The target was a DUF4325 domain-containing protein from Pseudomonadota, possibly just one domain of it: MSDVFLAKEFSRHPAGRYKKDGPYSGELFREKYLIPAVDHREAIVVHLDGARGYGSSFLEEAFGGLVRMYSKETVEKFILLDSRDDNLLQRIKSYMQNAKGSDTSPKTRWFGV

The starting binder was an antibody Fv, with each chain numbered sequentially: VH: EVQLVQSGAEVKKPGASVKVSCKASGYTFTRHLLYWVRQAPGQGLEWIGEILPVTNVINFNEKFKSRATLTVDTSTSTAYLELSSLRSEDTAVYYCARPDGFEYWGQGTLVTVSS VL: DIQMTQSPSSLSASVGDRVTITCKASQNIKKNLAWFQQKPGKAPKGLIRSGSTLESGVPSRFSGSGSGTDFTLTISSLQPEDFATYYCQQYYSTPYTFGQGTKVEIK

Modelled complex:
């Protein structure tokens, strides 16, 4: 397989975290394209250019949610990202890095000064 | 049909190197991870490392990292394991495998290390 | 490294028996576990991936269950061709590691 051109094959307007949030959510993108690739241990290239923009909830659920299901090591091995937008790539990598979560902390945010 | 065909048995002296080949056919070689696994006589299975040809990303079992080299030749759809500074403990059958369900294994290559 | 502990190391059984083999991971590997069958002089053969998904062409008498740290391979009615050594393997993180194997012998 496989390349997926997100703007052409999924939506030019990806939005929302969960399927209940709309028809082009991060959860749905993960289910249709990302989970199958990881389950079959086959590399997929995700082409991100051409969409009107990506919200934090979409990106975190699609890519961070995938790391929560598998491991960061596994996800990075099979999910290859392609974009001319380096900031977008760094945002996605940050969501995957932080998706390990803290298993010892409450959901209360810490704020340092 | 998917096939992984390995090079023939080798006999080596301690301190030598060996290079085992694994020729793949019947699938898109560059998009699938390839494993190397070995099995010493009468022993279990030991994962050596992996390579993803499209990115040339390599991961090793740390035990082998200083002595092992994984390469691919995408023009011939062939993967290689080179293991240097051989010891008698490296006597084993060496397998390549495509881990997509682990249903696709090479036939194995016996490497014997003896004086 | 994630240590995989199989039990038993060997067992004797008769054709038609129900056989159960367990595999325990030293940490949570979610469902990233495979089961393999190996006969003498042959390469291993994949039976199950993702803890419970049968590989193509594997008879339905084989089943896998578990997630997290505790996994089980079951052969519901042992056949003559099932006498072999069975291995589990985690592929959650590198280095990938195998259990020590379980030899299933004819009684």
């Amino acid at each position: 397989m496989s390349d997926v051109f997100l703007a052409k094959e999924f939506s030019r307007h990806p939005a929302g975290r969960y399927k209940k949030d709309g028809p082009y959510s991060g959860e749905l993108f993960r289910e249709k394209y990302l989970i199958p690739a990881v389950d079959h241990r086959e590399a997929i290239v995700v082409h991100l250019d051409g969409a009107r923009g990506y919200g934090s909830s979409f990106l975190e659920e699609a890519f961070g949610g995938l790391v929560r299901m598998y491991s960061k090591e596994t996800v990075e091995k099979f999910i290859l990202l392609d974009s001319r937008d380096d900031n977008l790539l760094q945002r996605i990598k940050s969501y995957m890095q932080n998706a390990k979560g803290s298993d010892t902390s409450p959901k209360t945010r810490w704020f340092g000064v | 049909e998917v096939q992984l065909v390995q090079s023939g048995a080798e006999v080596k002296k301690p301190g030598a190197s060996v290079k085992v080949s694994c020729k793949a056919s019947g699938y898109t070689f560059t998009r699938h991870l390839l494993y190397w696994v070995r099995q010493a006589p009468g022993q279990g299975l030991e994962w050596i490392g992996e390579i993803l040809p499209v990115t040339n990303v390599i991961n090793f079992n740390e035990k082998f990292k200083s002595r092992a080299t994984l390469t691919v030749d995408t023009s011939t759809s062939t993967a290689y394991l080179e293991l240097s500074s051989l010891r008698s403990e490296d006597t084993a059958v060496y397998y390549c495998a495509r881990p997509d369900g682990f249903e696709y294994w090479g036939q194995g290559t016996l490497v014997t290390v003896s004086s | 490294d994630i240590q995989m502990t199989q039990s038993p190391s060997s067992l004797s059984a008769s054709v038609g028996d129900r056989v159960t083999i367990t595999c325990k991971a030293s940490q949570n590997i979610k469902k990233n576990l495979a089961w393999f069958q190996q006969k003498p002089g042959k390469a291993p053969k994949g039976l199950i991936r993702s803890g419970s998904t049968l590989e193509s062409g594997v008879p339905s008498r084989f089943s896998g269950s578990g997630s997290g740290t505790d996994f089980t391979l079951t052969i519901s009615s042992l056949q003559p061709e099932d006498f072999a050594t069975y291995y589990c393997q985690q592929y959650y993180s590198t280095p990938y590691t195998f259990g020590q194997g379980t030899k299933v012998e004819i009684k």

The site combined helices, strands and loops. The heavy chain faced the target's N-terminus, the stretch from His40 to Ala43, and Lys77, Phe78 and Leu80. The light chain met target Arg41 and the region from Arg68 to Lys77. All structures and outcomes here came from computation, and no affinity was measured. Each step was compared with the baseline, meaning the best design up to that point.

## Step 1: heavy V57L

Heavy V57L, in CDR-H2, was predicted to bind better. Val57 had made no consistent contact with the target, whereas Leu57 rested against target Lys77. Lysine has a long hydrocarbon stem beneath its charged tip, and leucine's extra reach probably let it cover some of that surface. This became the baseline.

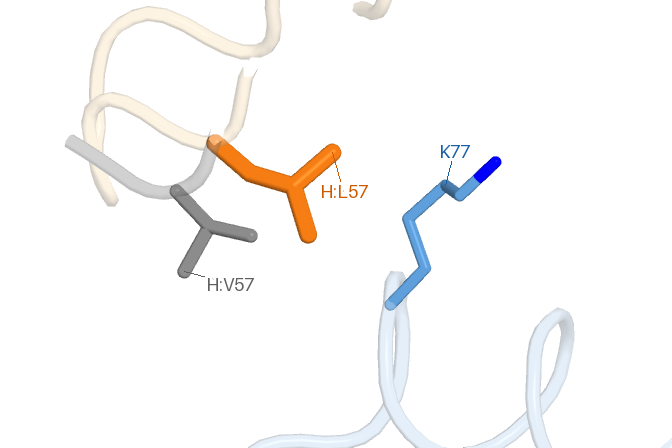
Heavy V57L beside target Lys77, with the old side chain in gray, the new one in orange and target residues in blue. Only one of the repeated predictions is pictured each time, with dashes for its possible hydrogen bonds; the discussion ignores those that don't recur across predictions.

## Step 2: heavy E50Q, light S93E

Combining heavy E50Q with light S93E was expected to hurt badly, and the complex could no longer be modelled reliably. Heavy Glu50 had formed a salt bridge with target Lys77, which neutral glutamine could not reproduce. Light Ser93 had grazed target Glu73, so a glutamate there risked repulsion. Either change might have been responsible, and neither was kept.

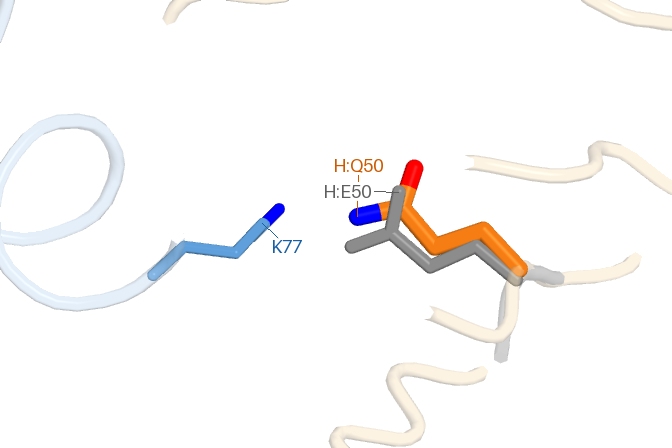
Heavy E50Q and target Lys77, with the variant overlaid on the baseline pose.

## Step 3: heavy Y35Q, E50R

The modelled interface deteriorated sharply with heavy Y35Q and E50R, leaving no trustworthy binding arrangement. Arginine put a positive charge where Glu50 had paired with target Lys77, while glutamine removed an aromatic ring at the edge of target Arg41. The charge reversal was a natural suspect, although it was not tested alone.

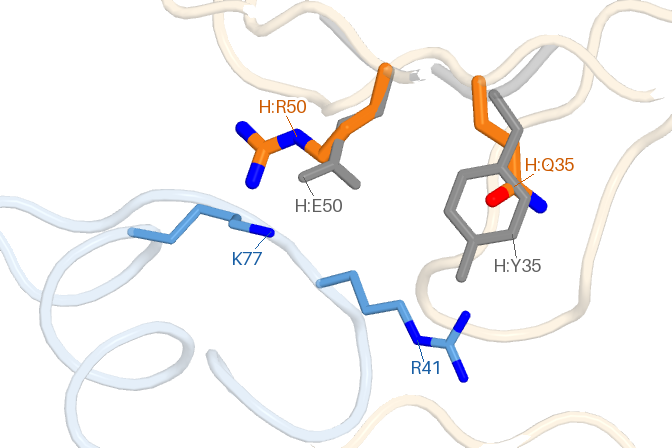
Heavy E50R and Y35Q overlaid on the baseline pose, with target Arg41 and Lys77.

## Step 4: heavy Y35F, N59Y, G101F

Heavy Y35F, N59Y and G101F together were predicted to destabilize the complex severely. The original residues had only marginal contacts: Tyr35 with target Arg41, Asn59 with Glu73 and Lys77, and Gly101 with His40. The two added rings may have crowded the interface, or the lost hydroxyl may have mattered. The variant's placement was too uncertain to say.

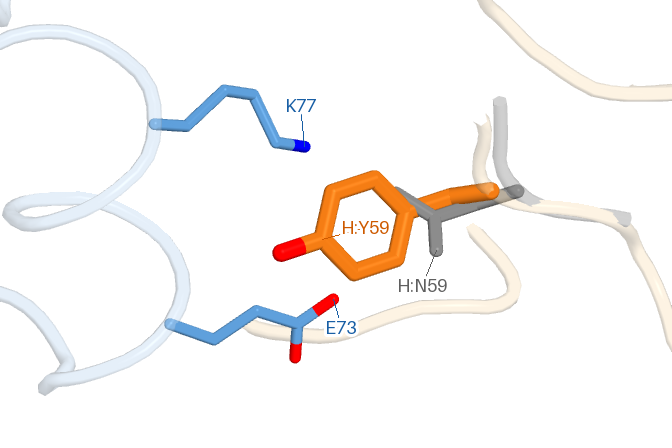
Heavy N59Y near target Glu73 and Lys77.

## Step 5: light R49T, Y92V, T94N

With light R49T, Y92V and T94N, the Fv was predicted to bind far worse, and its position became uncertain. In CDR-L3, Tyr92 had lain against target Tyr70 and Ser71, with backbone hydrogen bonds to Ser71 and Thr74. Thr94 had bonded to target Glu73 through both backbone and side chain. Altering both plausibly disturbed the loop's fit, though framework Arg49, on the fringe of target Asp39 and His40, could also have contributed.

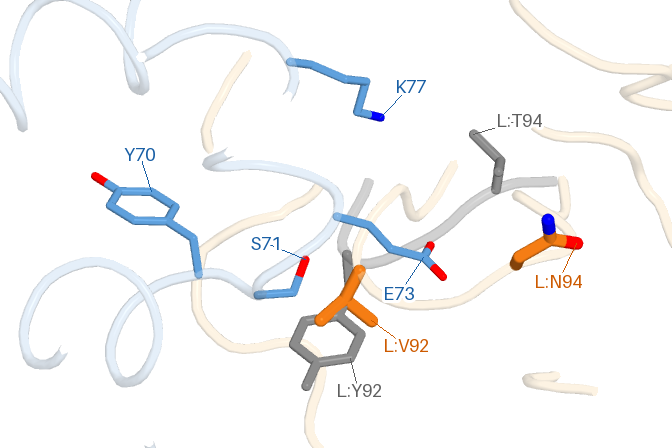
Light Y92V and T94N with target Tyr70, Ser71, Glu73 and Lys77.

## Step 6: heavy L33R, light R49N

Heavy L33R paired with light R49N was expected to hurt greatly, and no dependable pose emerged. Heavy Leu33 had touched target Phe78 and shared a backbone hydrogen bond with Arg41. A long, positive arginine seemed poorly suited to a nonpolar spot near target Arg41 and Lys77. The effect of replacing the peripheral light Arg49 could not be separated out.

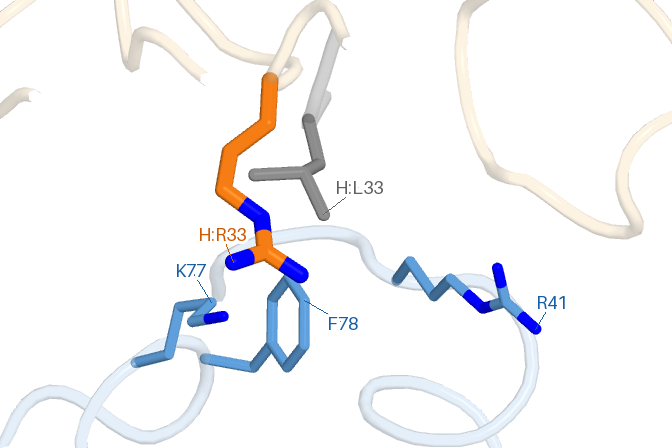
Heavy L33R superimposed on the baseline pose, with target Arg41, Lys77 and Phe78.

## Step 7: heavy L52Y

On its own, heavy L52Y made the modelled interface deteriorate drastically. Leu52 had sat against target Ala43 and Lys77, and with tyrosine the Fv found no convincing placement. The likely explanation was a space that fitted leucine but could not take a longer, rigid ring with a polar tip.

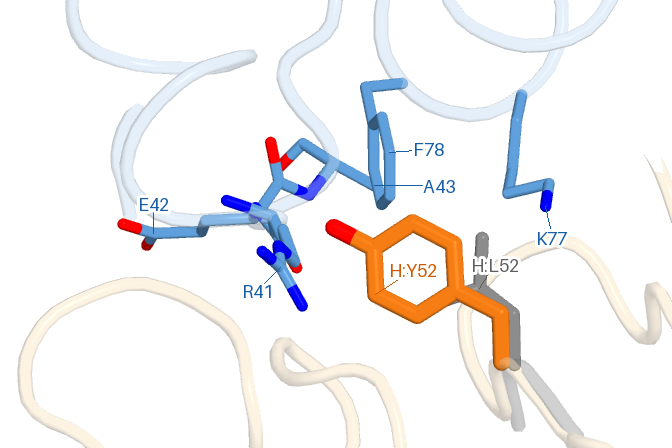
Heavy L52Y superimposed on the baseline pose, among target Arg41, Glu42, Ala43, Lys77 and Phe78.

## Step 8: light K30L

Light K30L, in CDR-L1, was predicted to stabilize the complex. Lys30 had donated hydrogen bonds to the backbone of target Arg68 and Tyr70. Leucine gave these up and made a nonpolar contact with Met69. Exposed hydrogen bonds compete with water and can be worth little, which may explain why the trade paid off. Leu30 joined the baseline.

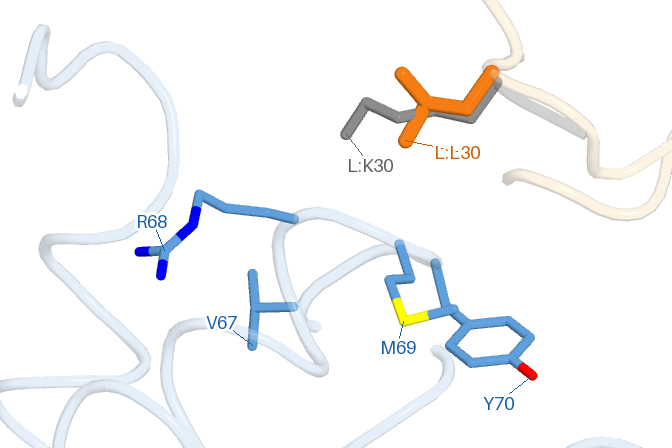
Light K30L beside target Val67, Arg68, Met69 and Tyr70.

## Step 9: heavy V54F, light G51A, Y91R

The combination of heavy V54F with light G51A and Y91R was expected to help. Heavy Val54 had only skimmed target Ala43, but Phe54 spread across Ala43, Val45 and Leu80, a hydrophobic patch well suited to a ring. Heavy Arg31 gained contact with Ala43, and heavy Leu52 shifted from Lys77 to Phe78.

Light position 51 made no steady contact before or after. Light Arg91 replaced tyrosine's packing against target Arg41 with a nearby like charge, and light Leu30 and Asn32 lost their interactions with Met69. Phe54 looked the likeliest source of the gain, but it was not isolated. All three substitutions were carried forward.

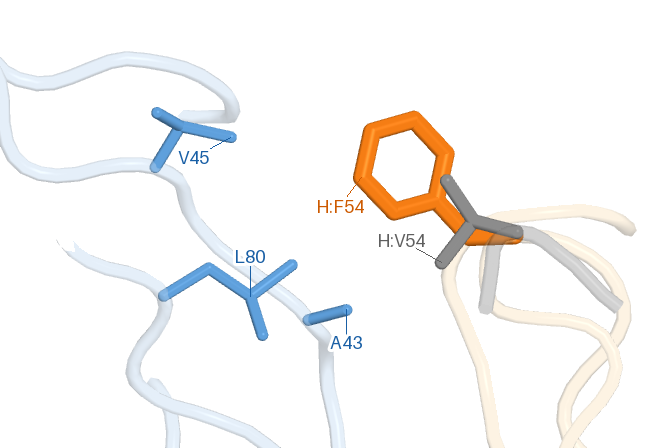
Heavy V54F with target Ala43, Val45 and Leu80.

## Step 10: heavy R31N, L57W, light S93N

Heavy R31N and L57W, together with light S93N, were predicted to bind much worse, with no credible docking geometry. Heavy Arg31 had formed a salt bridge with target Asp3 and hydrogen bonds to the backbone of Ser2 and Ala43. Asparagine lacked its charge and reach. Tryptophan might also have been too bulky against target Lys77, and the role of light Asn93, near Glu73, remained unclear.

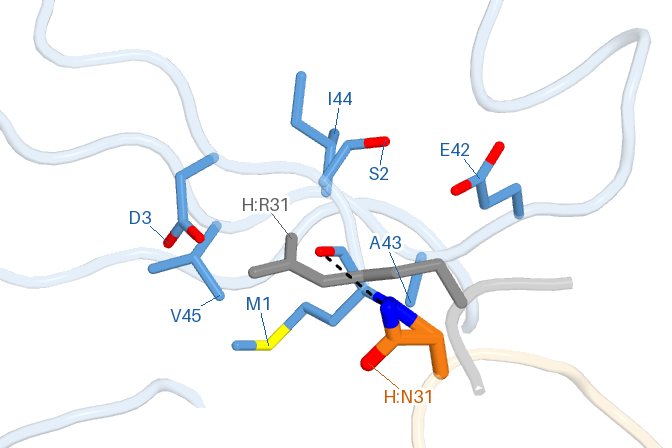
Heavy R31N with target Met1 to Asp3 and Glu42 to Val45.

## Step 11: light T94R

Light T94R alone was predicted to destabilize the complex greatly, and the pose became unreliable. Arginine might have seemed a good partner for target Glu73, but Thr94 already held that residue through its hydroxyl and backbone. The much longer side chain probably could not preserve this close geometry, and it may have brought positive charge near target Lys77.

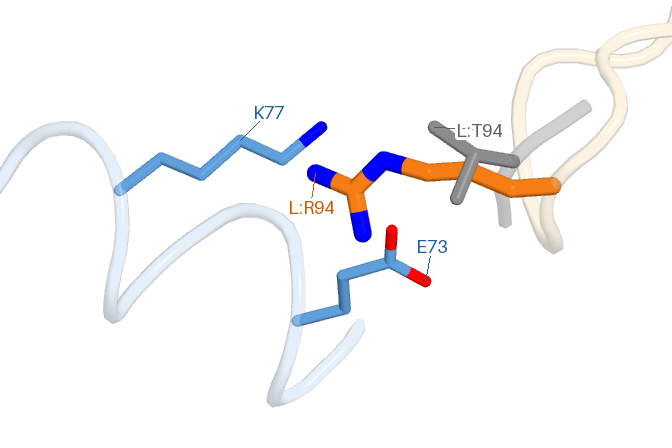
Light T94R placed on the baseline pose, with target Glu73 and Lys77.

## Step 12: heavy H32F, N59D

The modelled interface improved with heavy H32F and N59D. His32 had contacted target Glu42, and Phe32 kept that contact while also reaching His40, presumably covering more surface. Asp59 introduced a like charge near target Glu73, although a similar unfavorable approach by heavy Glu50 disappeared. The ring offered the simpler explanation, but this step could not divide the credit. Both entered the baseline.

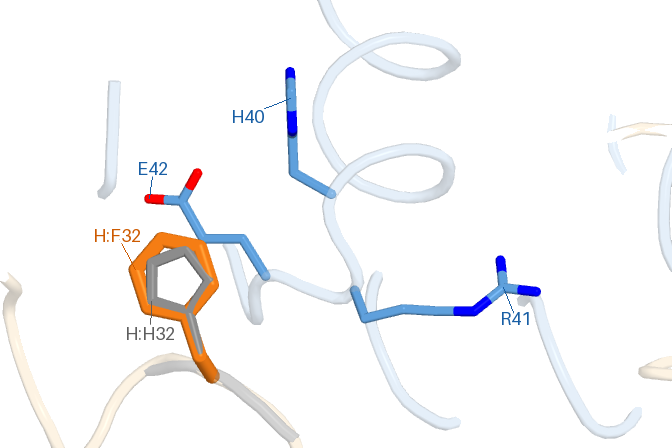
Heavy H32F next to target His40, Arg41 and Glu42.

## Step 13: light L30I

Light L30I left predicted binding about the same. Leu30 by then only brushed target Val67 through Tyr70. Isoleucine made firmer contact with Met69, but light Asn32 lost its hydrogen bond to the Tyr70 backbone. The two effects may have cancelled, and leucine stayed.

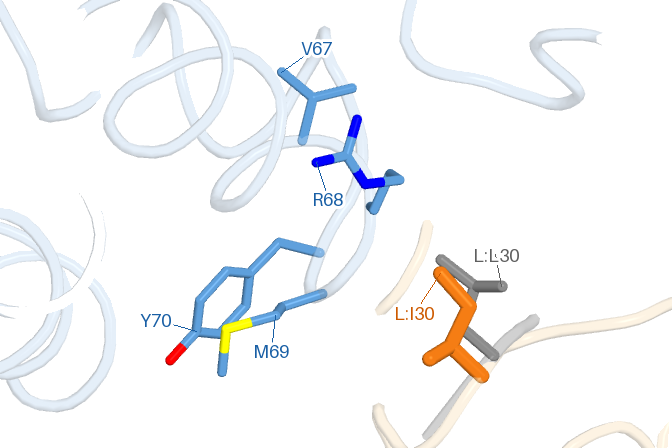
Light L30I alongside target Val67 through Tyr70.

## Step 14: heavy R31H, F54H

Heavy R31H and F54H were expected to hurt substantially. His31 kept the backbone-to-backbone bond with target Ala43 but lost the Asp3 salt bridge and the Ser2 contacts. His54 left the Ala43, Val45 and Leu80 patch, and heavy Thr55 also came away from Leu80. Both histidines met target Met1 instead, apparently a poor exchange for a charge pair and a covered hydrophobic surface.

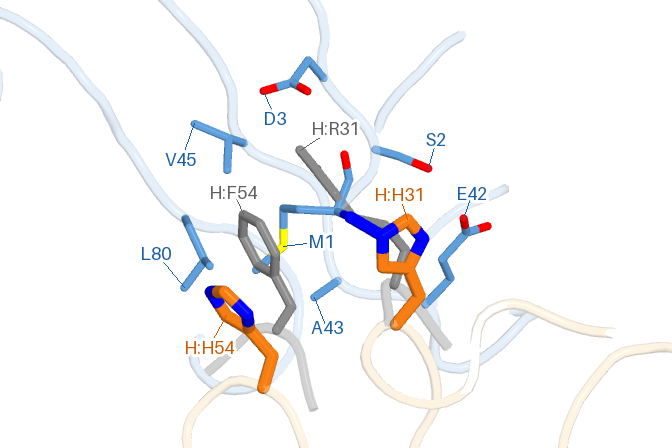
Heavy R31H and F54H with target Met1 to Asp3, Glu42, Ala43, Val45 and Leu80.

## Step 15: heavy G101V

The modelled interface was essentially unchanged by heavy G101V, in CDR-H3. Valine leaned on target Asp39 and His40, which glycine had scarcely reached. A nonpolar side chain may have had little to gain against such polar neighbors, so the baseline retained glycine.

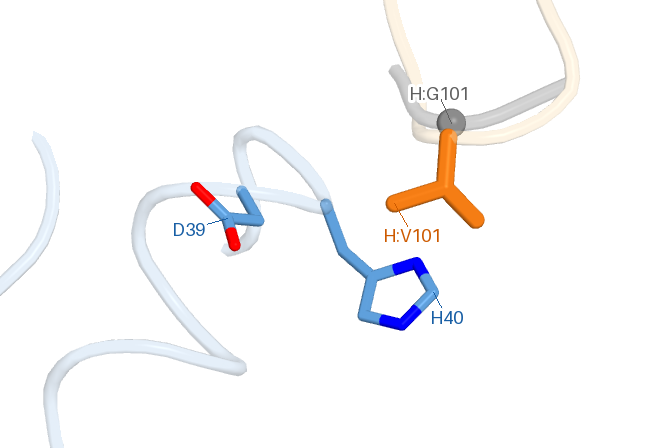
Heavy G101V near target Asp39 and His40.

## Step 16: light S93V

Light S93V was expected neither to help nor to hurt. Valine made fuller contact with target Glu73 than serine had. Elsewhere in the light chain, Leu30 regained Met69 and Tyr92 gained a backbone bond to Thr74, while Asn32 lost its bond to Tyr70. These shifts brought no net benefit, and valine was not adopted.

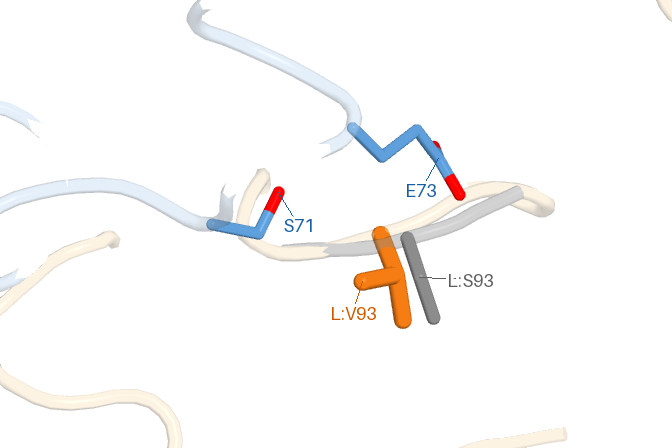
Light S93V with target Ser71 and Glu73.

## Step 17: heavy D59N, light S93T

Heavy D59N with light S93T made no appreciable difference to predicted binding. Restoring Asn59 removed the like charge near target Glu73, and Thr93 added a hydrogen bond to that glutamate. Light Tyr92 again gained the Thr74 bond as Asn32 lost the Tyr70 bond. This suggested that Asp59 was dispensable and that Phe32 mattered more in step 12, though Thr93 complicated the comparison. The baseline stood.

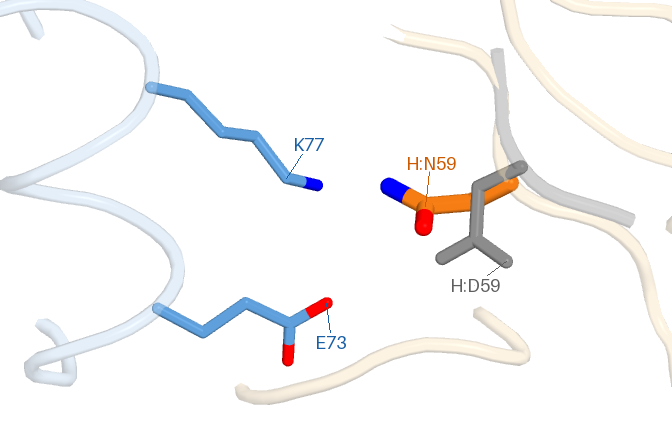
Heavy D59N near target Glu73 and Lys77.

## Step 18: light S93P

Light S93P was predicted to bind worse. Like serine, proline only grazed target Glu73, but neighboring Tyr92 lost its contact with Tyr70 and its backbone bond to Ser71. Heavy Phe32 also lost His40. New contacts from light Leu30 to Tyr70 and Ser71, and from light Arg49 to Asp39, did not compensate. Proline's constrained backbone probably reshaped CDR-L3, and it was not kept.

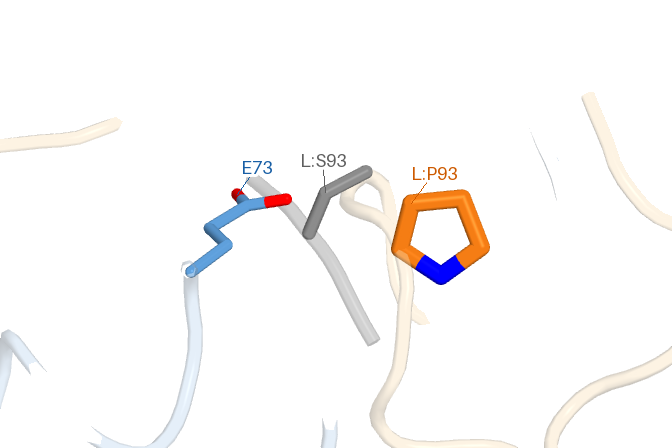
Light S93P beside target Glu73.

## The resulting design

The best design came from step 12, carrying heavy H32F, V54F, V57L and N59D and light K30L, G51A and Y91R. It was predicted to bind far better than the start, with a confidently modelled interface.

Its sequence was: VH: EVQLVQSGAEVKKPGASVKVSCKASGYTFTRFLLYWVRQAPGQGLEWIGEILPFTNLIDFNEKFKSRATLTVDTSTSTAYLELSSLRSEDTAVYYCARPDGFEYWGQGTLVTVSS VL: DIQMTQSPSSLSASVGDRVTITCKASQNILKNLAWFQQKPGKAPKGLIRSASTLESGVPSRFSGSGSGTDFTLTISSLQPEDFATYYCQQRYSTPYTFGQGTKVEIK

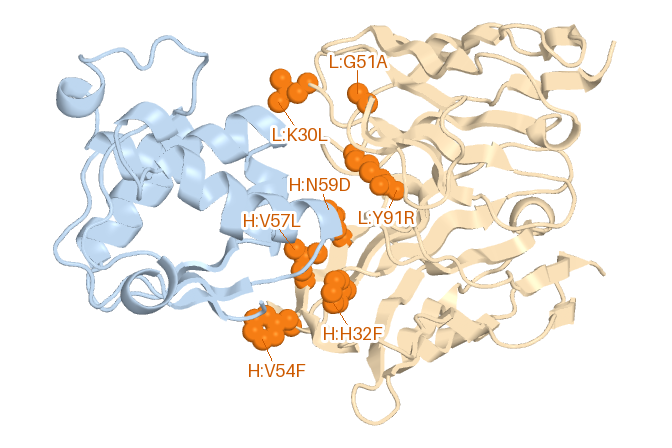
The whole final complex, with the target in pale blue, the binder in pale orange and side chains that differ from the start as orange spheres.

The predictions favored nonpolar coverage matched to the available space. That meant leucine at heavy 57 against target Lys77, leucine at heavy 33 and 52 around Phe78, and leucine or isoleucine at light 30 near Met69. Phenylalanine appeared to suit heavy 54, over Ala43, Val45 and Leu80, and heavy 32, against His40 and Glu42, although both arrived with other substitutions.

They also favored keeping the polar anchors: heavy Arg31 for target Asp3, heavy Glu50 and light Tyr96 for Lys77, and the small, hydroxyl-bearing light Thr94 for Glu73, with light Tyr92 against Tyr70 and Ser71. Of these, only Thr94 was substituted alone. Light Arg91 and heavy Asp59 sat near like charges and were never shown to help individually.

The clearest things to avoid, by these predictions, were tyrosine at heavy 52, arginine at light 94 and proline at light 93. Extra contact from valine at heavy 101 or light 93 brought no predicted gain.